# Side-chain chemistry at a nanobody interface with MprA

The site considered here on MprA, a bacterial transcriptional repressor, posed a mixed chemical problem. Helices rich in tryptophan and valine lay beside an acidic loop, with arginines close by. A binder had to cover nonpolar surface while providing partners for any polar groups it removed from water.

The target sequence was: MSERDPLPAERKVLERLGHLPLDFRAMAAVSNLFRASTAIRRHMERTVLAEDRLSWTSFVVLWVLWVWDEMESRDLAAAVGISRPTSTGVVTTLERRGLVQRRRSDEDGRMVRVSLTPAGRRLIGSLFPRFNAAEAAVAACLTPQEQEALAGMLRAMYRTVGGNGAEG

The starting nanobody, of 119 residues, was: EVKLVESGGGLVQPGGSLRLSCAASGFTSTSGIMGWYRQTPGKQRDLVADITSSGRTNYGDSVKGRFTISRDNTKNTVYLQMNSLKPEDTAVYYCARHEVGPQSDVDYWGQGTQVTVSS

Co-folded model of the target and the binder:
């Protein structure tokens, strides 16, 4: 059985619903995107992020701060694609671990800015190469050309649905 | 409306200096990365320098040690001090602002300012 063959669940869906006037090609593409995303996210959490006691969301927060540096807490929530209350909870957890720090703006008093501490910067800097190596291992079932094509197709779908993760 | 306006370009002799400015207006946040890119005829835009809202900088290899980027968040303005200019630095220089996060699909660009280094 090829790694590319339909899953048992997919065959059952066609068996039971194939008589309906549905777009099964589109269903396969979109449903397998969700299925692969969920499986890969859990795989990365268990095999890479767990070594540093990070959830997926905590990792993304650290990564965003690593690339974009200090930012307003509302921008951080938007950049990660999570609610402000969720972002506050994640930041609080990371602050307790000494990985991020918060400060208030003296001018506004309402603006909270979040940044990496030196320990947080060291952690993400050592973690990300290991994370990327695991990304490469996951993608190794695809040729480099297939990897490029897949990225392009995913970008197209992302833009079609209004790829900005901020609330509309 | 969102707008980036460059100034400070011009003609200068080799070894000379110029200071570019880029005034940003219409942005509600200072969290974006701002930077300078340059383009010569027939080539792609190349990164010259960028700077985060907290002042962390990144430079293209060909300008390290000669150019300095700085940022004034209270004025929403970014500057590029260009020293020891060479004929190879001749290009149109574009100011850019990169919104935060891996989900952003929008960058903002100025109209560009010409820098010409010639004897």
């Amino acid at each position: 059985m090829s790694e590319r063959d339909p899953l048992p669940a997919e065959r059952k869906v066609l068996e039971r619903l194939g008589h309906l006037p549905l777009d099964f090609r589109a269903m396969a593409a979109v449903s397998n995107l969700f299925r692969a995303s969920t499986a890969i996210r859990r795989h990365m959490e268990r095999t890479v992020l767990a070594e540093d006691r990070l959830s997926w969301t905590s990792f993304v927060v650290l990564w965003v701060l690593w690339v974009w540096d200090e930012m307003e807490s509302r921008d951080l929530a938007a950049a990660v694609g999570i609610s402000r209350p969720t972002s506050t909870g994640v930041v609080t957890t990371l602050e307790r671990r000494g990985l991020v720090q918060r400060r208030r703006s003296d001018e506004d008093g309402r603006m909270v800015r979040v940044s990496l501490t030196p320990a947080g910067r060291r952690l993400i800097g050592s973690l990300f190469p290991r994370f990327n190596a695991a990304e490469a291992a996951v993608a190794a079932c695809l040729t480099p050309q297939e990897q490029e094509a897949l990225a392009g197709m995913l970008r197209a779908m992302y833009r079609t649905v209004g790829g900005n993760g901020a609330e509309g | 409306e969102v707008k980036l306006v460059e100034s400070g370009g011009g003609l200068v002799q080799p070894g000379g200096s110029l200071r570019l400015s880029c005034a940003a207006s219409g942005f509600t946040s200072t969290s974006g990365i701002m930077g300078w890119y340059r383009q010569t005829p027939g080539k792609q835009r190349d990164l010259v320098a960028d700077i985060t809202s907290s002042g962390r900088t990144n430079y293209g290899d060909s300008v390290k040690g000669r150019f300095t980027i700085s940022r004034d968040n209270t004025k929403n303005t970014v500057y590029l001090q260009m020293n020891s200019l060479k004929p190879e630095d001749t290009a149109v220089y574009y100011c850019a602002r990169h919104e935060v996060g891996p989900q952003s699909d929008v960058d903002y660009w100025g109209q560009g300012t010409q820098v010409t280094v010639s004897s």

All structures were computed, and every verdict on binding was a prediction from the modeled interface, with nothing measured. A script chose the mutations and applied them to the best design so far, termed the template. Numbering is sequential along each chain and follows no antibody scheme. Mutated residues belong to the nanobody, and their contact partners to MprA.

## The three binding loops

The first variant combined Thr28→Val, Thr30→Met, His98→Leu and Gly101→Asn. In CDR1, the Thr28 backbone had hydrogen-bonded to target Arg74, and Thr30 to Arg113. In CDR3, His98 and Gly101 had grazed target Trp68, the glycine also brushing Ala79. Predicted affinity was greatly diminished versus the template. No reliable pose emerged, so the loss could not be traced to any contact.

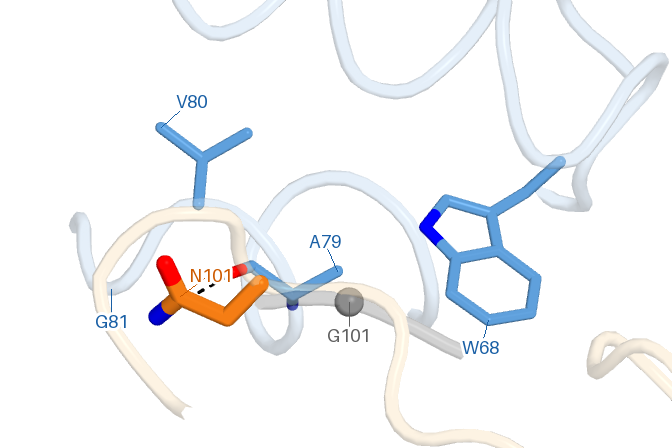
Gly101→Asn, with the old residue in gray, the new in orange, and target Trp68, Ala79, Val80 and Gly81 in blue. These views use one predicted model apiece and draw its polar contacts as dashes; only those that persist from model to model count as bonds in the text.

The second variant carried Thr28→Trp, Thr30→Glu, Ser53→His and Gly101→Met. Besides the same threonines and glycine, it replaced a CDR2 serine that had hydrogen-bonded to target Arg113 and the Glu70 backbone. The model expected binding to fall steeply. It could not place the nanobody with confidence. All four residues had grown, so crowding was a possible cause.

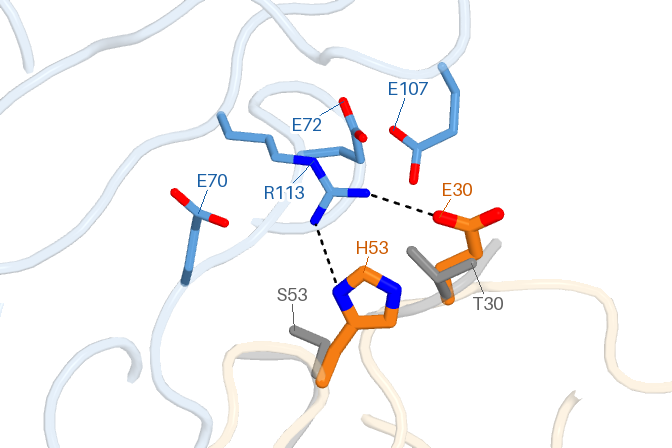
Thr30→Glu and Ser53→His near target Glu70, Glu72, Glu107 and Arg113.

Thr30→Met was then joined by Ile33→Lys, Thr52→Tyr and Gly101→Arg. Ile33 had rested on target Trp68, while Thr52 had lain against Asp69 and hydrogen-bonded to it. The computed association was strongly disfavored relative to the template. Again there was no trustworthy complex from which to read a cause.

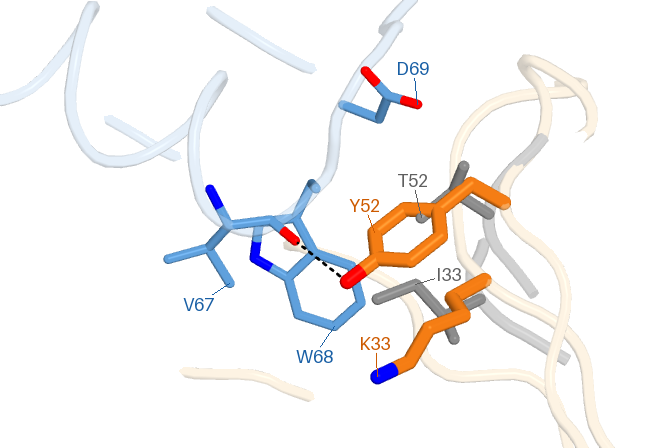
Thr52→Tyr and Ile33→Lys beside target Val67, Trp68 and Asp69.

## CDR3 and the target helices

Glu99→Asp shortened an acidic residue whose backbone had hydrogen-bonded to target Trp68. The binder bearing it was predicted to outperform the template, and took its place. Asp99 only skimmed Trp68, and the backbone bond passed to nanobody His98. Nanobody Pro102 left target Trp63, met Gly81 and gained a backbone hydrogen bond to Tyr158. Since the charge was unchanged, the benefit probably came from a resettling of the loop.

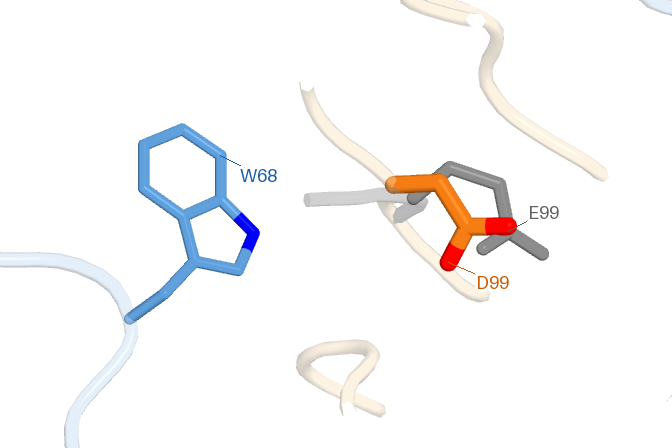
Glu99→Asp next to target Trp68.

The next variant comprised Ser54→Arg, Val100→Pro and Pro102→Phe. Ser54 had hydrogen-bonded to target Asp69, Val100 had leaned on Trp68, and Pro102 had lain along Ala79, Val80 and Gly81 while bonding to Tyr158. Introduced into the template, these mutations produced a predicted gain in binding, and all were kept.

Arg54 lay against target Asp69 and Glu70, forming a salt bridge to the former and a hydrogen bond to Ser115, although it approached the like-charged Arg121. Pro100 covered Trp68, Met71 and Ala79. Phe102 reached Val60 and Trp63, and its backbone bonded to that of Ala79. Fuller burial of nonpolar surface plausibly helped, but this variant alone could not apportion the credit.

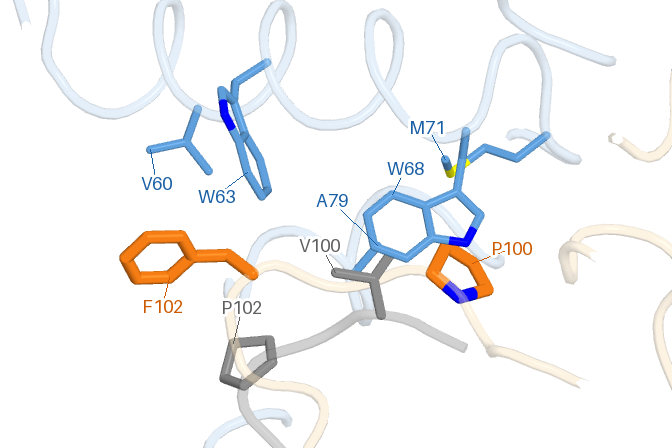
Pro102→Phe and Val100→Pro among target Val60, Trp63, Trp68, Met71 and Ala79, with the old binder laid onto the new pose.

## Polar contacts and the flanks of the loops

Ser31→Thr, Arg56→Leu and Gln103→Phe were made together. Ser31 had nestled against target Met71 and Asp75, hydrogen-bonding to Asp75 and the Glu72 backbone. Arg56 had formed a salt bridge with Asp69, and the Gln103 backbone had bonded to Tyr158. Modeled affinity was diminished versus the template. Thr31 kept the hydrogen bonds but no longer packed against Asp75, and Leu56 touched Asp69 without pairing its charge. These losses may have outweighed the new packing of Phe103 against Val80, Gly81, Tyr158 and Asn164.

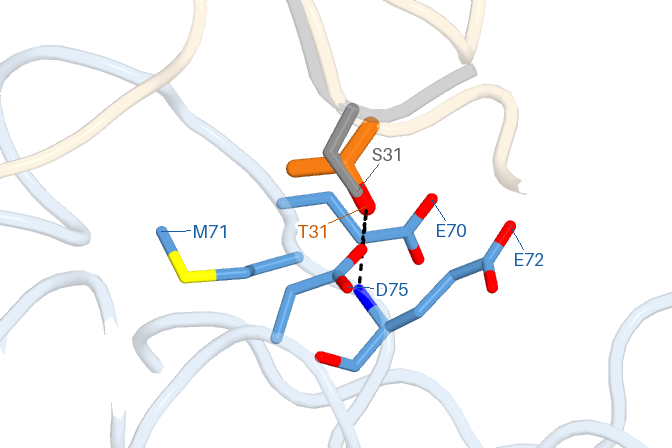
Ser31→Thr with target Glu70, Met71, Glu72 and Asp75.

Gly32→Ala, Ser104→Ala and Val106→Thr altered residues with no persistent target contact, apart from a glancing one between Ser104 and Tyr158. The model expected binding to rise, and the variant became the template. Ala32 brushed target Trp68, the other two made no lasting contact, and nanobody Thr30 gained a hydrogen bond to target Glu72. Direct contacts explained little, which suggested an effect on loop shape.

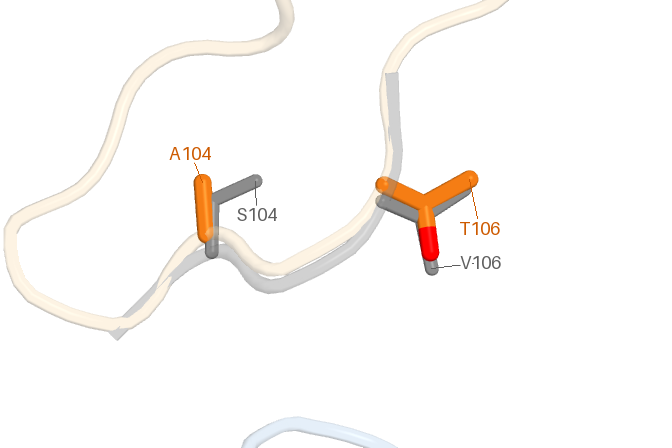
Val106→Thr and Ser104→Ala, with no target residue near enough to be drawn.

## Around target Trp68 and the acidic loop

Another variant combined Ser31→Val, Asp99→Leu, Pro100→Tyr and Gly101→Thr. Ser31 had bonded to target Glu72 and Asp75, Pro100 had covered Trp68, Met71 and Ala79, and its two neighbors had grazed Trp68. Association was predicted to be heavily disfavored. No dependable pose was found, though valine necessarily lacked the serine's hydrogen-bonding hydroxyl.

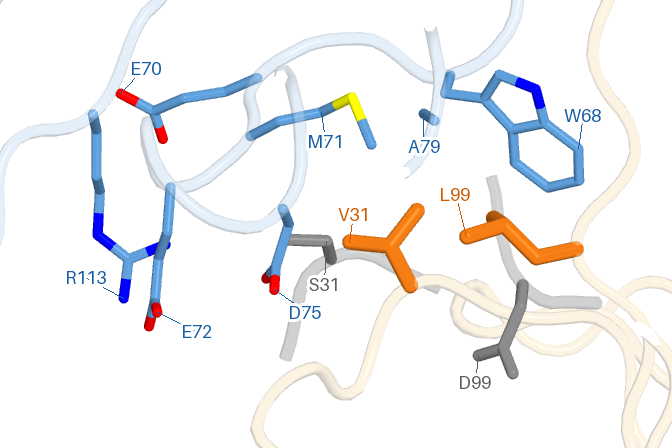
Ser31→Val and Asp99→Leu amid target Trp68, Met71, Glu72 and Asp75.

Ile33→Leu came with two reversions, Arg54→Ser and Pro100→Val. Ile33 and Pro100 had shared target Trp68, while Arg54 had engaged Asp69, Glu70 and Ser115. In the model, this binder underperformed the template by a wide margin. Leu33 still met Trp68, but Ser54 offered only a hydrogen bond to Asp69, and Val100 missed Ala79. Backbone bonds from nanobody Thr30 to target Glu72 and from His98 to Trp68 also vanished. Any of these changes could have contributed.

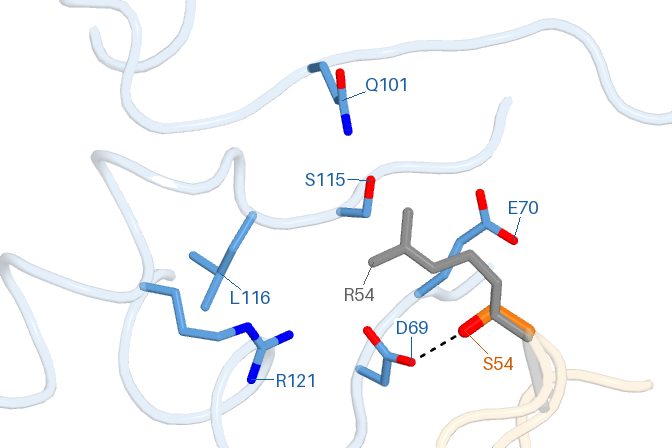
Arg54→Ser near target Asp69, Glu70, Ser115 and Arg121.

Pro100→Val was next made alone, at the position covering target Trp68, Met71 and Ala79. It produced a large loss in predicted binding. Valine touched the same residues, so the contacts did not explain the result. Proline's ring restricts the backbone, and it may have held CDR3 in a shape suited to this surface.

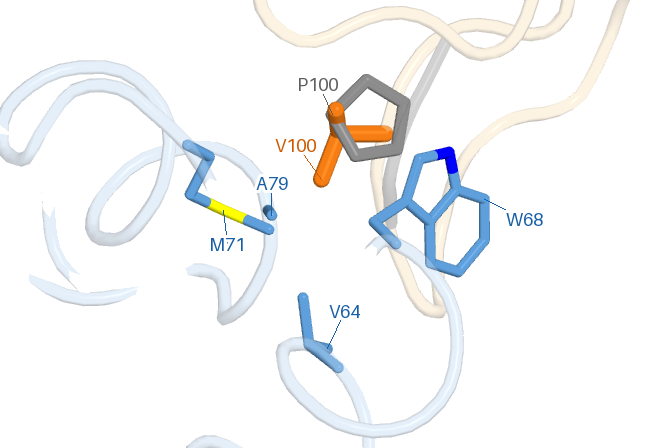
Pro100→Val against target Val64, Trp68, Met71 and Ala79.

Thr30→Arg, Ser53→Tyr and Arg54→Ser followed. Thr30 had hydrogen-bonded to target Glu72 and Arg113, Ser53 had bonded to Glu70 and Arg113, and Arg54 had paired with Asp69. Computed affinity was lower than the template's. Arg30 formed a salt bridge with Glu72 but sat near target Arg74, which lost its bond to nanobody Thr28. Tyr53 lay on Arg113 without the serine's hydrogen bonds, and Ser54 bonded only to Asp69. The new ion pair apparently failed to repay the disturbed polar network.

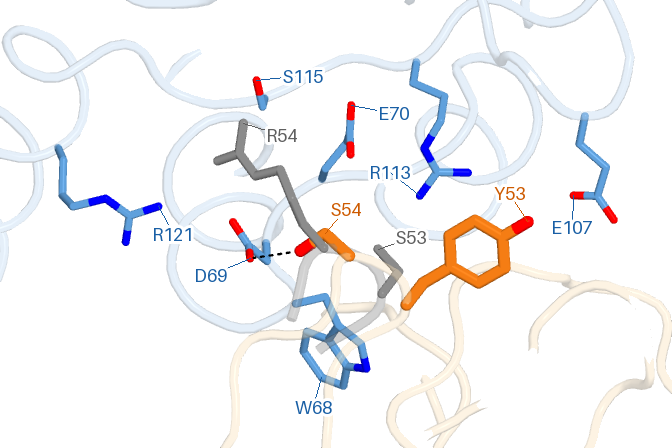
Arg54→Ser and Ser53→Tyr with target Asp69, Glu70, Arg113, Ser115 and Arg121.

Arg54→Ser, Pro100→Val and Ala104→Ser restored three starting residues. Arg54 had engaged the acidic loop and Pro100 the Trp68 patch, whereas Ala104 had no stable partner. The model expected binding to fall sharply. Ser54 lacked the salt bridge, Val100 kept the proline's partners and Ser104 grazed target Tyr158. Nanobody Thr30 lost its bonds to target Glu72, while Asp99 gained a backbone bond to Trp68. Judging from the single mutant, the valine could have sufficed to cause the decline.

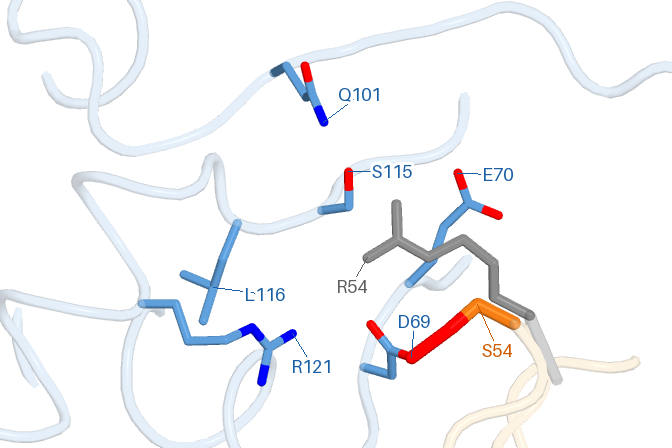
Arg54→Ser beside target Asp69, Glu70, Ser115 and Arg121.

Arg54→Ile was combined with His98→Phe, Gln103→Met and Asp107→Ser. Arg54 had paired with target Asp69 close to Arg121, the backbones of His98 and Gln103 had bonded to Trp68 and Tyr158 respectively, and Asp107 had no regular partner. Predicted association was favored over the template, and all four mutations were carried forward.

Ile54 preserved the packing against Asp69 and Glu70, and Phe98 kept the backbone bond. Met103 lightly touched target Trp56 and Tyr158, as Ser107 did Gly165. Nanobody Phe102 gained target Trp56 and Phe59, and Ile33 gained Val67, although Thr30 lost its bonds to Glu72. Wider nonpolar contact and relief of the repulsion near Arg121 were plausible causes, but no mutation was isolated.

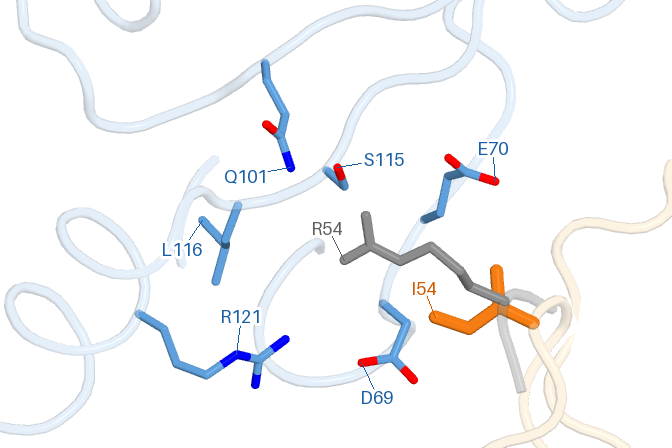
Arg54→Ile near target Asp69, Glu70, Ser115 and Arg121.

The next variant carried Thr30→Asn, Ser31→Tyr, Thr52→His and Arg56→His. Thr30 had by now only skimmed target Glu72 and Arg113, whereas Ser31 had bonded to Glu72 and Asp75, and Thr52 and Arg56 had held Asp69. This binder was predicted to underperform the template severely. Tyr31 bonded to the target backbone from Trp68 to Glu70, and His52 to that of Trp68, but His56 scarcely reached Asp69 and Asn30 had no steady partner. Nanobody Thr28 and Ser53 lost their bonds to Arg74 and Glu70. The rings probably disrupted a network that suited small hydroxyl residues.

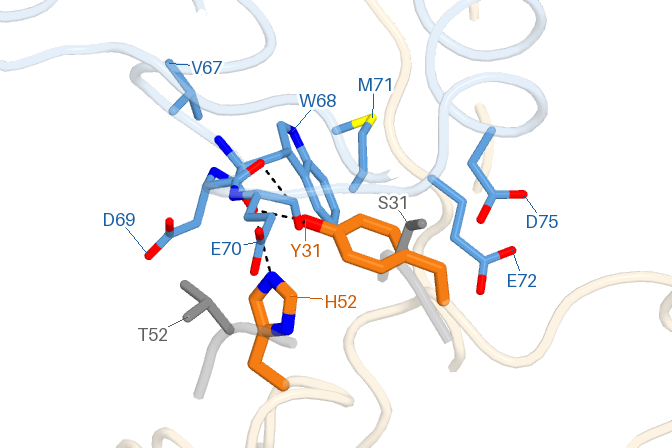
Ser31→Tyr and Thr52→His along target Val67 to Glu72, with Asp75.

## The center of CDR3

Pro100→Ile replaced the ring that lay on target Trp68 and Met71 in this template. It produced a large loss in modeled binding. Ile100 contacted Trp68 and bonded to it through the backbone, but missed Met71. Nanobody Phe102 lost target Phe59 and Asp105 lost its backbone bond to Tyr158, while Met103 gained bonds to Ala79 and Tyr158. Such widespread changes supported the idea that proline organized the loop.

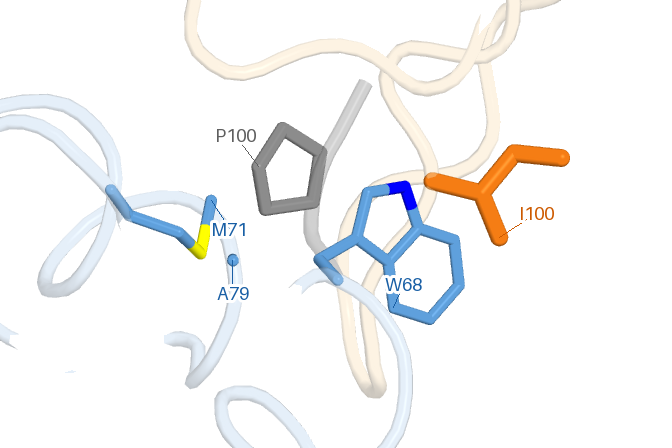
Pro100→Ile against target Trp68, Met71 and Ala79.

Gly101→His added a side chain where glycine had grazed target Trp63, Val64, Trp68 and Ala79. Predicted affinity was roughly retained, and the template was left unchanged. His101 settled on Ala79 while nanobody Phe102 lost target Phe59, perhaps an even exchange. Glycine thus appeared dispensable, at least in this template.

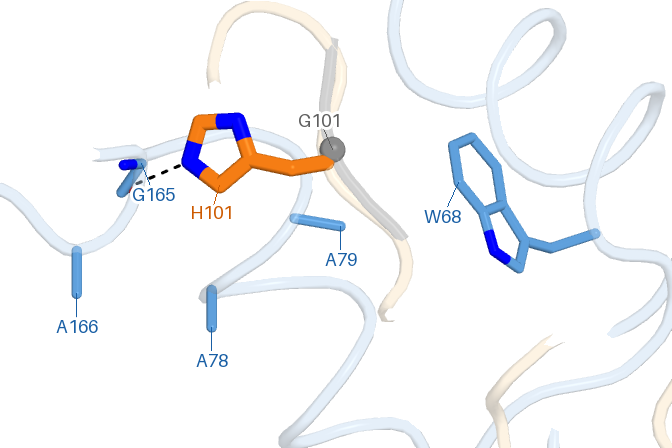
Gly101→His near target Trp68, Ala78, Ala79, Gly165 and Ala166.

Pro100→Tyr put an aromatic residue at the position contacting target Trp68 and Met71. The model expected binding to fall. Tyr100 kept both partners, added Asp75 and Ala79, and hydrogen-bonded to Asp75. However, nanobody Phe102 lost target Trp56 and Phe59, and Ile33 lost Val67. The added contacts may have partly offset the missing proline, making the penalty smaller than with valine or isoleucine.

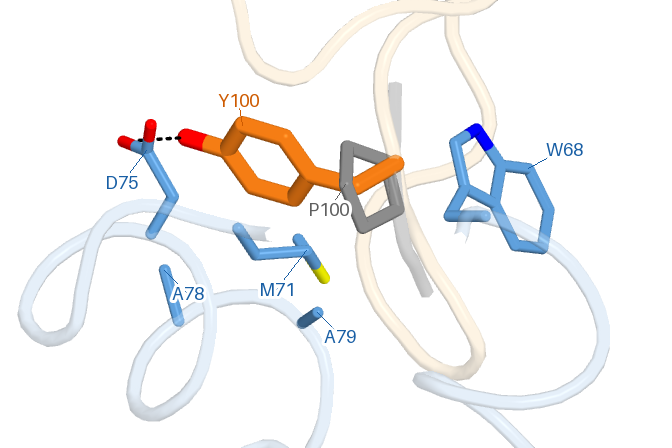
Pro100→Tyr among target Trp68, Met71, Asp75, Ala78 and Ala79.

Arg56→Ile, Asp99→Tyr, Pro100→Thr and Ser107→Val were introduced together. Arg56 had paired with target Asp69, Pro100 had covered Trp68 and Met71, and Asp99 and Ser107 had brushed Trp68 and Gly165 respectively. Computed association was strongly disfavored relative to the template. The pose shifted: Tyr99 occupied target Met71 and Asp75, Thr100 kept only Trp68, Val107 met Asn164 and Ile56 had no stable partner. Nanobody Thr28 lost its bond to Arg74, and Ser31 its hold on Met71 and Glu72. Displacement of CDR1 may have compounded the loss of the proline and the salt bridge.

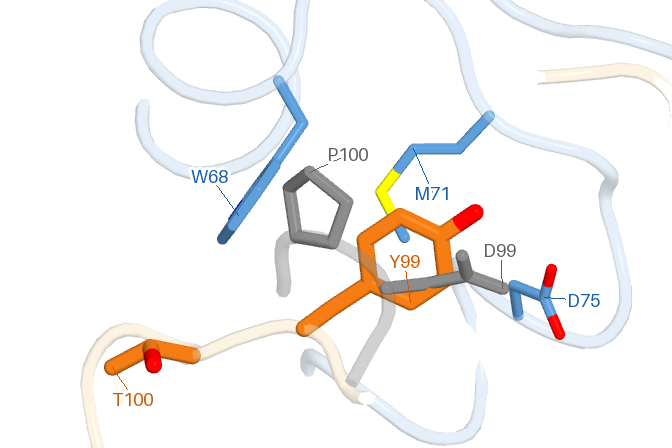
Pro100→Thr and Asp99→Tyr near target Trp68, Met71 and Asp75, with the old binder laid onto the new pose.

## The interface as a whole

The best design carried Gly32→Ala, Ser54→Ile, His98→Phe, Glu99→Asp, Val100→Pro, Pro102→Phe, Gln103→Met, Ser104→Ala, Val106→Thr and Asp107→Ser. It was predicted to bind far better than the starting nanobody, and its interface was modeled with confidence.

Its sequence was: EVKLVESGGGLVQPGGSLRLSCAASGFTSTSAIMGWYRQTPGKQRDLVADITSIGRTNYGDSVKGRFTISRDNTKNTVYLQMNSLKPEDTAVYYCARFDPGFMADTSYWGQGTQVTVSS

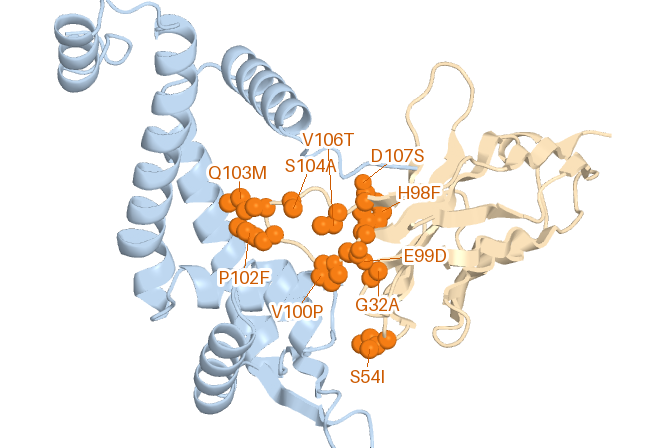
The final complex, with MprA in pale blue, the nanobody in pale orange and the side chains that differ from the start as orange spheres.

On the helices of MprA, the predictions favored nonpolar side chains presented by a well-shaped CDR3. The clearest preference was for proline at nanobody position 100, over target Trp68 and Met71. Phe102 supplied an aromatic ring against target Trp56, Phe59, Val60 and Trp63, and Ile33 covered Val67 and Trp68. The backbones of nanobody residues 98 and 105 bonded to Trp68 and Tyr158.

On the polar side, the predictions favored retaining the nanobody's small hydroxyl residues: Ser29 and Ser31 for target Asp75, Thr52 for Asp69, and Ser53 for the Glu70 backbone. Nanobody Arg56 supplied the salt bridge to Asp69, while an uncharged isoleucine served at position 54. These preferences were less certain, since they rested on modeled contacts and grouped mutations.

The predictions argued against replacing nanobody Pro100, even with a residue that made more contacts. More tentatively, they disfavored enlarging the small polar residues of CDR1 and CDR2 or removing the charge of Arg56.